# Editing a minibinder against a heavy-metal-associated domain

The target is a bacterial heavy-metal-associated domain-containing protein.

Target sequence: MNDTALKNKVIQTLLDIIPHLEIAHHIPGRIRLRISFSGIESLQGVDLGNHVNQIPGILSVRVNALALSAVVEYDPERLDPGLWEALAGLKDRPEQTKEVVDRLLALWG

Starting binder: DPFIKSIVEEWKKYLIQYKNGEMTQKELKKELRKLIKRLKKSDTQAARVVIHVLKFLLKKKKIDADKNIRFADQLIGAAN

Backbone model:
Amino acid sequence: MNDTALKNKVIQTLLDIIPHLEIAHHIPGRIRLRISFSGIESLQGVDLGNHVNQIPGILSVRVNALALSAVVEYDPERLDPGLWEALAGLKDRPEQTKEVVDRLLALWG
Amino acid sequence: DPFIKSIVEEWKKYLIQYKNGEMTQKELKKELRKLIKRLKKSDTQAARVVIHVLKFLLKKKKIDADKNIRFADQLIGAAN
């Protein structure tokens, strides 16, 4: 079990939590996310920040479950801001999941 | 918020007692209901989040002590 299994686990964690997140504010390099109450249940016992921090280009992840928020800082030269928008849109366009996952996997390449 | 931190620390204490066999799951749920009552006196978003988590645990057939102890620690850190 090596780099491929790790990447898949990180991506699966993202896909599981994305429906519970909304982008509250996004500029290149910084995203503020709103977490739904149902997302809090999904986060119970999960080390979300730990998994997301493994994505290439992520600089920091701060989750505040009591405030229903998270802030992600990233390097926009390495991680395209548009990819975050594509991820956030998957709940409305689930047919694009494969394409977005392929783009995520390419970050490790 | 010292009030929320105190409540979550009590919740962690009960989870440890439950893990150690010093408290049954039924007794744990009874204490969780008491914590919910105290939290309902507060009108903050933090209190509503903790109430939501505790109510979710009341619905569980089997409560995983280790996972919930870790989550309680995360909430204690967020309350500082």

Every structure here, and every gain, loss or tie, is computed rather than measured.

## Mutant 1

A46->V/Q74->S/A78->F is disfavored by the calculation relative to the starting binder, our first working design. Binder A46 (helix 3) and A78 (helix 4) both rest against target L66, while Q74 has no stable partner. The mutant cannot be placed reliably on the target, perhaps because larger side chains crowd L66.

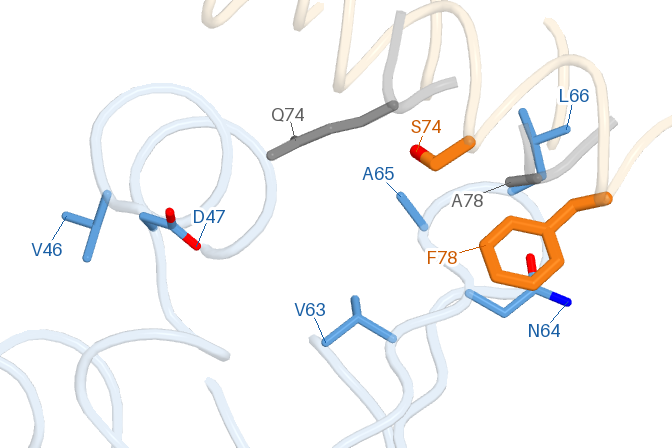
A78->F and Q74->S near target V46, D47 and V63 to L66, with old side chains gray, new ones orange and target residues blue. Here and below, any dashes link polar atoms that lie close in one sampled model; the description keeps to bonds found in a majority of the models.

## Mutant 2

R48->Q/F56->I/F71->L comes out behind in the prediction. Originally, binder R48 lies against target F37, F56 against E41 and F71 against Q44. Each replacement is smaller and may offer less packing surface, but the new pose is too uncertain to tell.

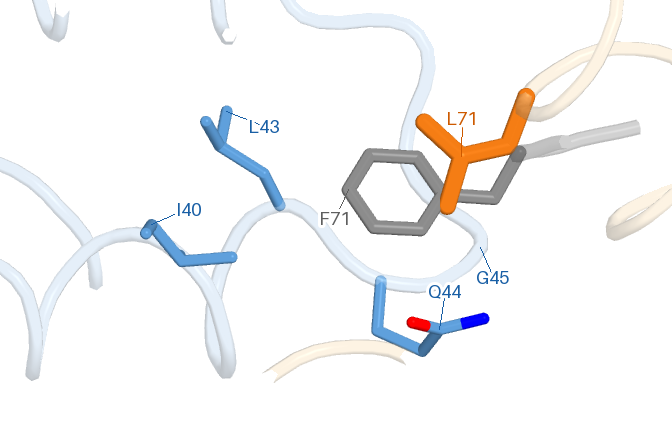
F71->L beside target I40, L43, Q44 and G45.

## Mutant 3

Q45->R/L75->F is predicted to be neutral and is not kept. Binder Q45, in helix 3, hydrogen-bonds to the target's A67 backbone and packs against L68; arginine only grazes them. Meanwhile F75 keeps the leucine's contact with target L66 and adds A65, and binder V53 settles against target I40. Gains and losses may cancel.

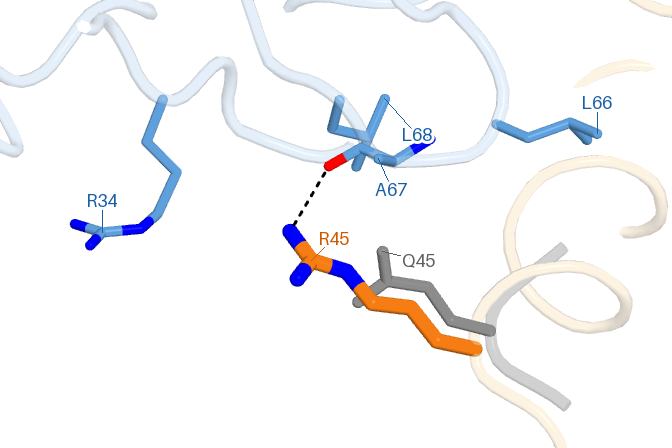
Q45->R near target R34, L66, A67 and L68.

## Mutant 4

H52->R/Q74->F/L75->F is inferior by the score, with no dependable pose. Binder H52 packs against target F37 and E41, hydrogen-bonding to the backbone of the former and to the latter. Arginine could pair with glutamate, but may not reproduce this compact arrangement. Since F75 was tolerated in mutant 3, positions 52 and 74 are the likelier causes.

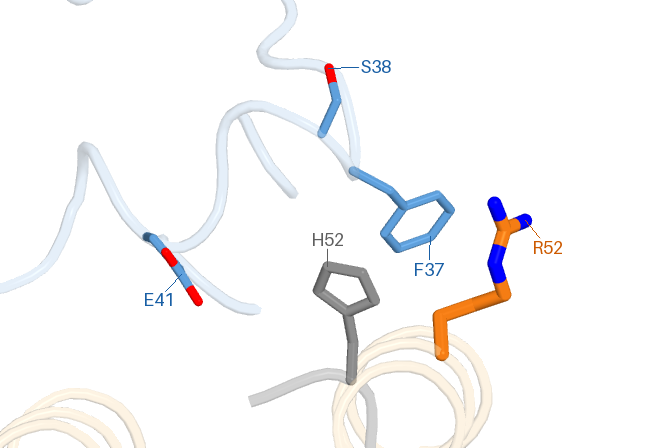
H52->R beside target F37, S38 and E41.

## Mutant 5

A46->M/Q74->E/L75->M is predicted to be deleterious. Binder A46 and L75 both meet target L66. Methionines preserve their nonpolar character but change their shape, and E74 adds a negative charge nearby. The model cannot settle on a complex, leaving the cause open.

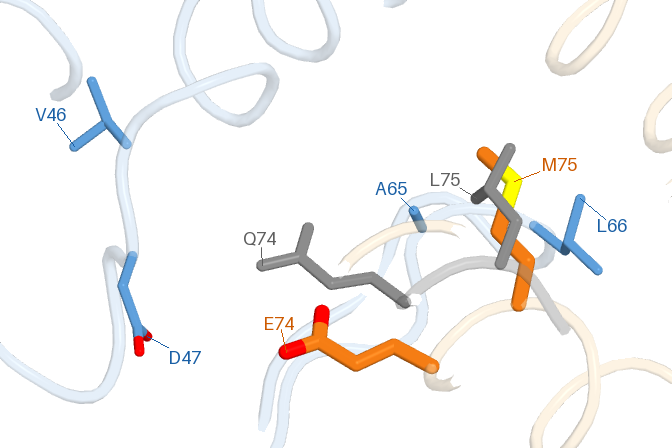
L75->M and Q74->E near target V46, D47, A65 and L66.

## Mutant 6

The calculation disfavors H52->Y/V53->L/F71->Y. All three side chains grow: binder H52 against target F37 and E41, V53 at the edge of I40 and Q44, and F71 against Q44. Crowding is plausible, though no trustworthy pose confirms it.

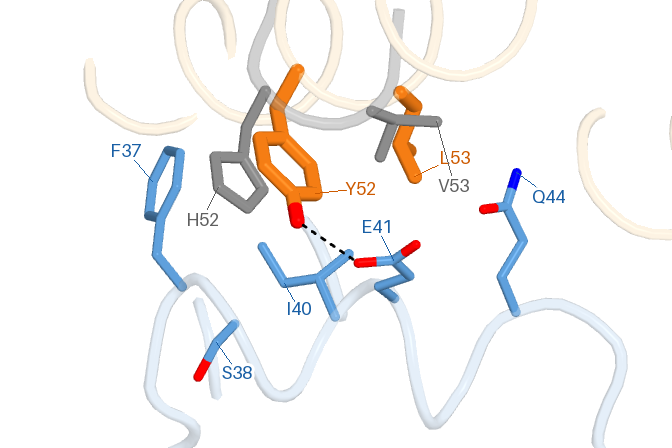
H52->Y and V53->L near target F37, I40, E41 and Q44.

## Mutant 7

I16->V/V53->I/N68->F falls behind in the prediction, and its placement is unresolved. Binder I16, in helix 1, has no regular target contact, and V53 only a faint one. The clearest chemical cost is at N68, in helix 4, whose hydrogen bond to target Q44 a phenyl ring cannot make.

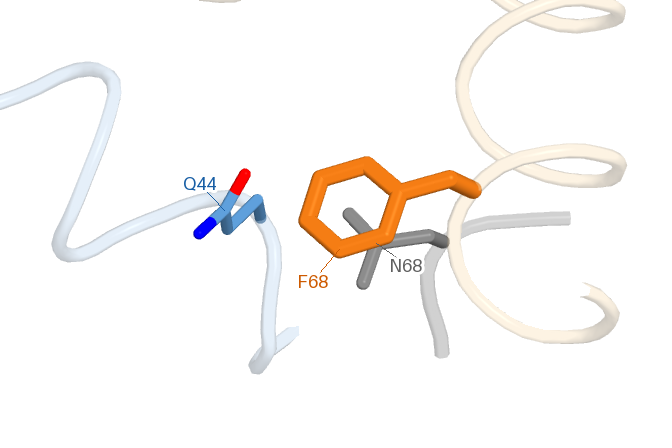
N68->F beside target Q44.

## Mutant 8

Q45->Y/V53->T is strongly favored by the calculation and becomes the working design. Binder Y45 gives up glutamine's backbone hydrogen bond but packs across target F37, A67 and L68, a nonpolar patch well suited to a ring. T53, like valine, just brushes target I40 and Q44.

Elsewhere, binder K60 gains a salt bridge to target E41 and L75 reaches A65, while binder A46 loses its packing on L66 and H52 its hydrogen bond to E41. Tyrosine offers the more visible explanation, but neither edit is tested alone.

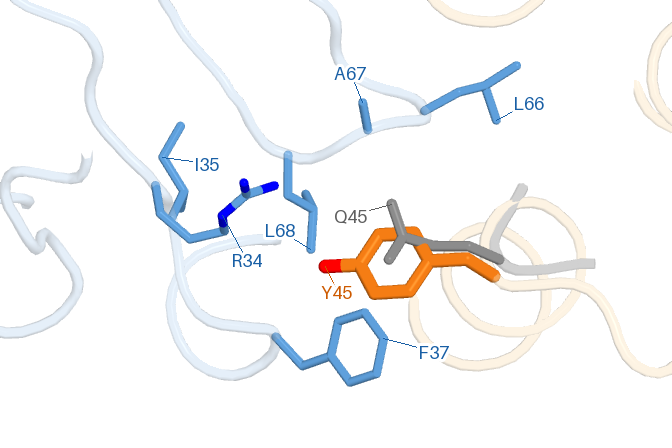
Q45->Y among target I35, F37, L66, A67 and L68.

## Mutant 9

D1->S/R48->K/F56->N is superior by the score, and all three edits carry forward. Binder position 1 stays off the interface, and K48 leans on target F37 as arginine did. F56 had covered target I40 and E41; N56 touches only E41, and binder K67 loses target G45. A small amide may suit a charged neighbor, but the contacts do not explain the gain.

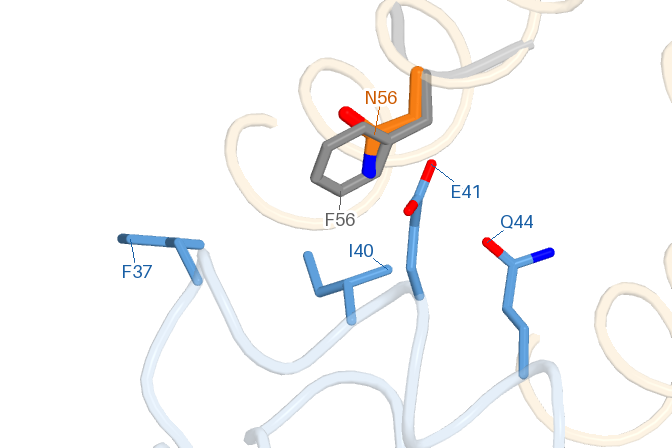
F56->N near target F37, I40, E41 and Q44.

## Mutant 10

Y45->S/V49->I/F71->S comes out far behind, without a credible pose. The serines remove binder Y45's ring from target F37, A67 and L68, and F71's ring from I40, L43, Q44 and A65. Losing that surface probably hurts, and it obscures any effect of enlarging binder V49, which sits against target F37, L66 and L68.

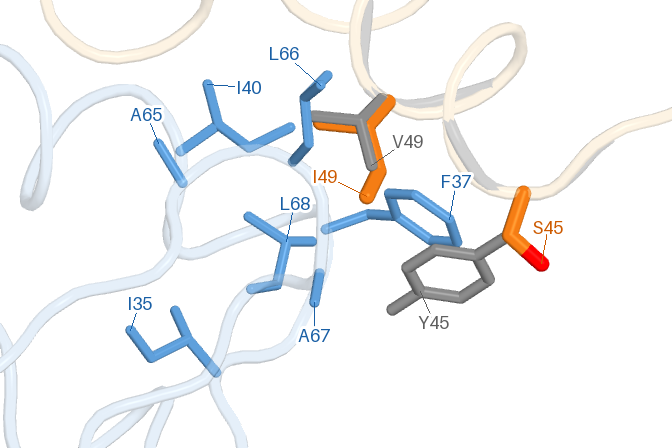
V49->I and Y45->S, laid onto the earlier design's pose, near target F37, L66, A67 and L68.

## Mutant 11

N68->Q/A78->N is level by the score, so the working design stands. Binder Q68 preserves the hydrogen bond to target Q44. N78 keeps alanine's contact with target L66, adds N64 and hydrogen-bonds to the A65 backbone, while binder Q74 packs against A65. Extra contacts need not improve a prediction.

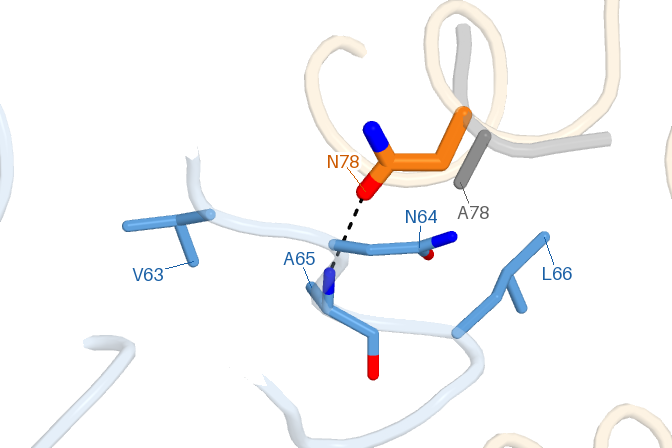
A78->N beside target V63, N64, A65 and L66.

## Mutant 12

Y45->F/A78->M is predicted to be strongly deleterious. Binder position 45 loses only a hydroxyl from the ring lying on target F37, A67 and L68, while position 78 gains a long nonpolar chain beside L66. With no reliable complex to inspect, either could be responsible.

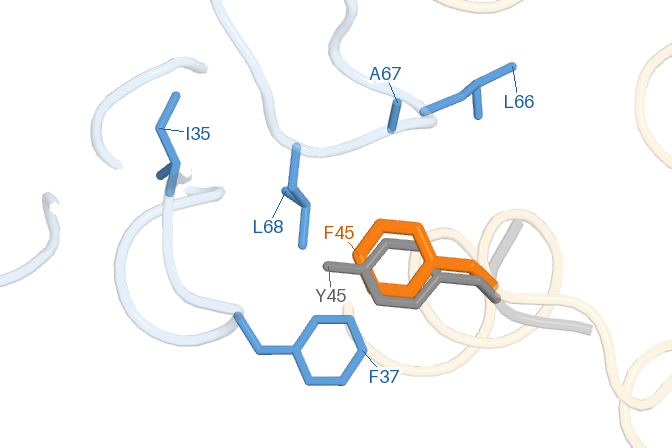
Y45->F near target F37, L66, A67 and L68.

## Mutant 13

N56->K/K67->H/A78->Y is heavily disfavored by the calculation. Binder N56 touches target E41, K67 touches Q44, and A78 touches L66. Lysine at 56 could complement the glutamate, yet no convincing pose emerges. As in mutants 1 and 12, a bulky residue at 78 accompanies the loss.

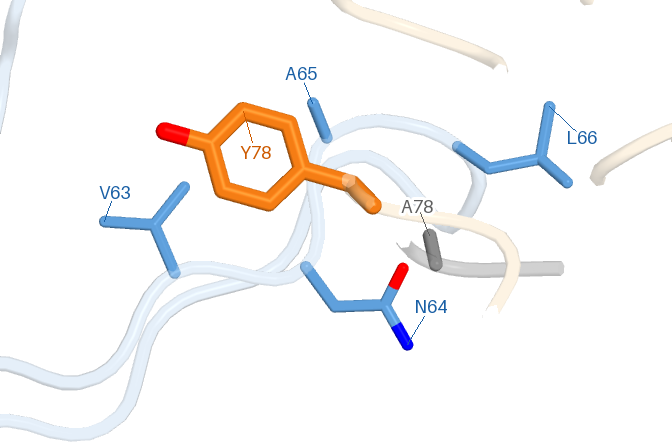
A78->Y beside target V63, N64, A65 and L66.

## Mutant 14

T53->W/Q74->F is far inferior by the score. Binder T53 skims target I40 and Q44, and Q74 skims A65. The aromatic mutant has no well-defined placement, suggesting that light contact does not imply room for a large ring.

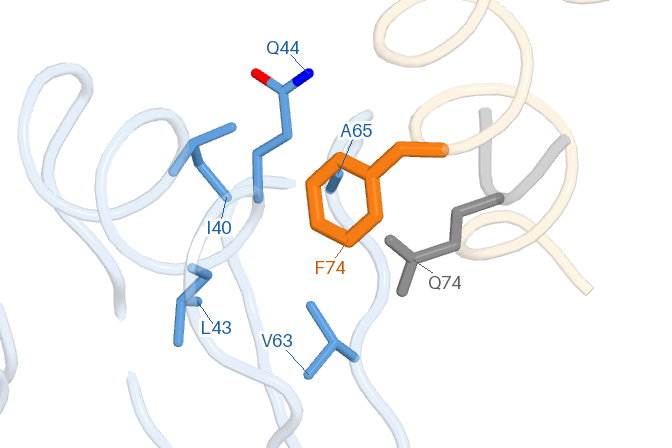
Q74->F near target I40, L43, Q44, V63 and A65.

## Mutant 15

The prediction puts A46->F/H52->V far behind and leaves the pose uncertain. Binder A46, now just grazing target L66, may lack space for phenylalanine. At binder position 52, short, branched valine may fail to reach target F37 as histidine does, and it is less comfortable in a helix.

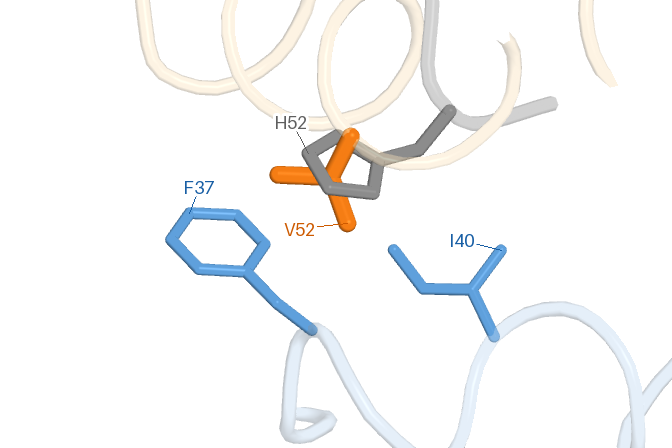
H52->V near target F37 and I40.

## Mutant 16

H52->M/N68->Q/A78->N comes out ahead in the prediction and becomes the working design. Mutant 11 carried the last two edits without benefit, so methionine makes the difference in this background. Binder H52 lay on target F37; flexible, nonpolar M52 instead meets I40, a good chemical match.

Binder Q68 retains the hydrogen bond to target Q44, which now also bonds to binder N56 and the T53 backbone. N78 bonds to the target's V63 and A65 backbones and packs against N64 and L66. In exchange, binder K67 leaves target Q44 and F71 leaves I40.

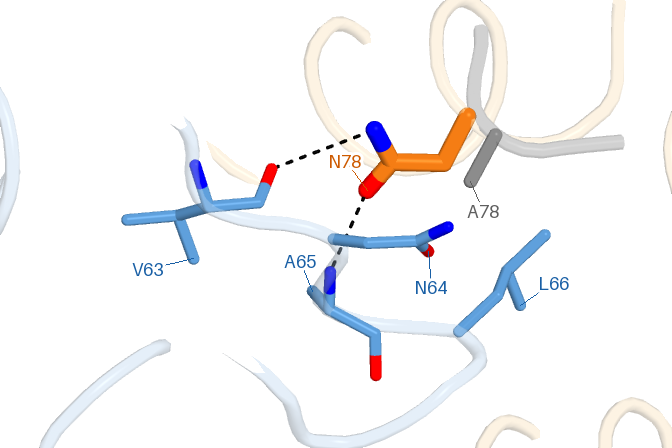
A78->N alongside target V63, N64, A65 and L66.

## Mutant 17

K48->R/N56->F/R70->H is predicted to be markedly deleterious. Binder R70, in helix 4, hydrogen-bonds to the target backbone at L43, Q44 and V46 and packs against V46 and D47; the shorter histidine merely grazes D47. Binder F56 replaces a hydrogen bond to target Q44 with packing on E41 and Q44, and R48 stays on F37. Binder M52 also shifts from target I40 to F37, and T53 loses Q44. The dismantled polar network is the likely cost.

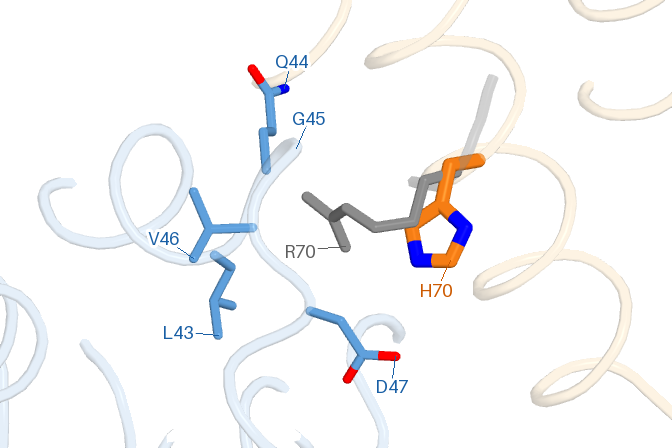
R70->H beside target L43, Q44, G45, V46 and D47.

## Mutant 18

Y45->F/Q68->M is much inferior by the score, with no secure pose. Methionine cannot replace binder Q68's amide as a partner for target Q44. Removing Y45's hydroxyl again accompanies a large loss, though its packing on target F37, A67 and L68 does not reveal why that group would matter.

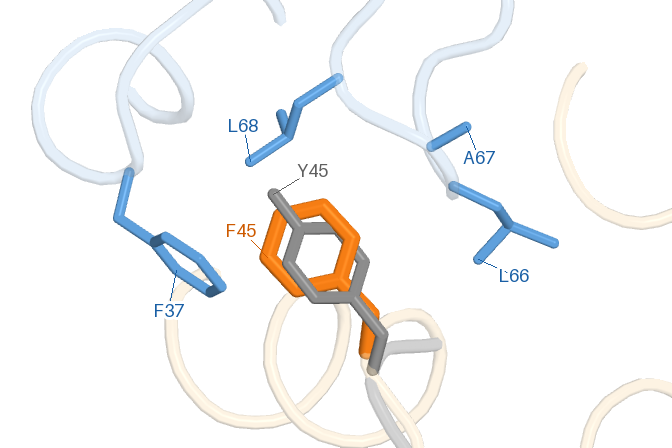
Y45->F, laid onto the earlier design's pose, near target F37, L66, A67 and L68.

## Mutant 19

The calculation strongly disfavors Y45->K/T53->I. Binder K45 hydrogen-bonds to the target's A67 backbone and touches L68, but abandons F37. I53 keeps threonine's contacts with target Q44 and adds I40. However, binder Q68 loses its bond to target Q44, and R70 its bonds to the L43 and Q44 backbones. A new bond from binder K67 to the target's G45 backbone apparently cannot compensate.

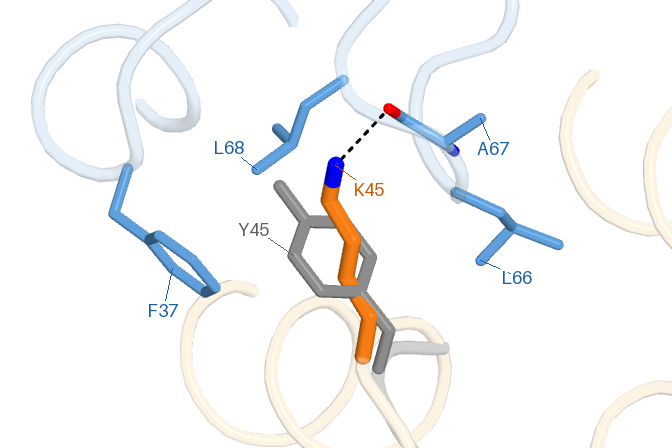
Y45->K near target F37, L66, A67 and L68.

## What the target asks of a binder

The best design is mutant 16, which also carries the edits of mutants 8 and 9. It is far ahead of the start in the prediction, with a confidently modelled interface.

Final binder: SPFIKSIVEEWKKYLIQYKNGEMTQKELKKELRKLIKRLKKSDTYAAKVVIMTLKNLLKKKKIDADKQIRFADQLIGNAN

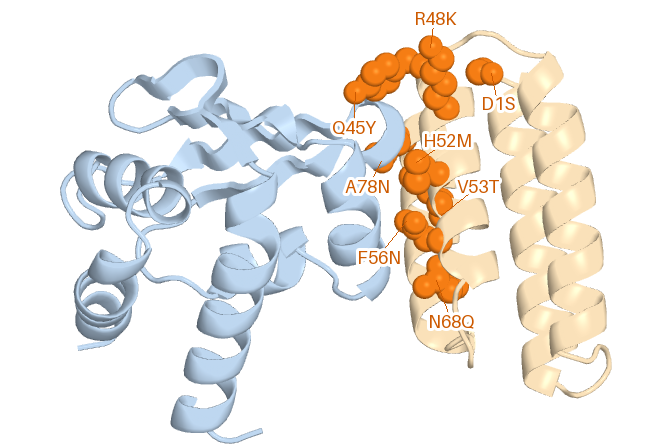
The final complex, with the target pale blue, the binder pale orange and side chains that differ from the start as orange spheres.

The predictions favor nonpolar cover for the target's F37, I40 and A65 to L68. Binder helix 3 supplies tyrosine at 45, valine at 49 and methionine at 52, with K48 alongside. Binder I4, F71 and L75 extend that cover.

Around target Q44, they favor hydrogen bonding: amides at binder positions 56 and 68, the backbone of a small T53, and arginine at 70 reaching the neighboring target backbone. Binder K60 pairs with target E41, and asparagine at 78 fits the backbone at target V63 and A65, without a demonstrated gain of its own.

They disfavor mutants that add nonpolar bulk at binder positions 46, 53, 74 or 78, replace Y45, F71 or R70, or remove the amide at 68. Because every mutant combines edits, these are patterns rather than proven effects of single residues.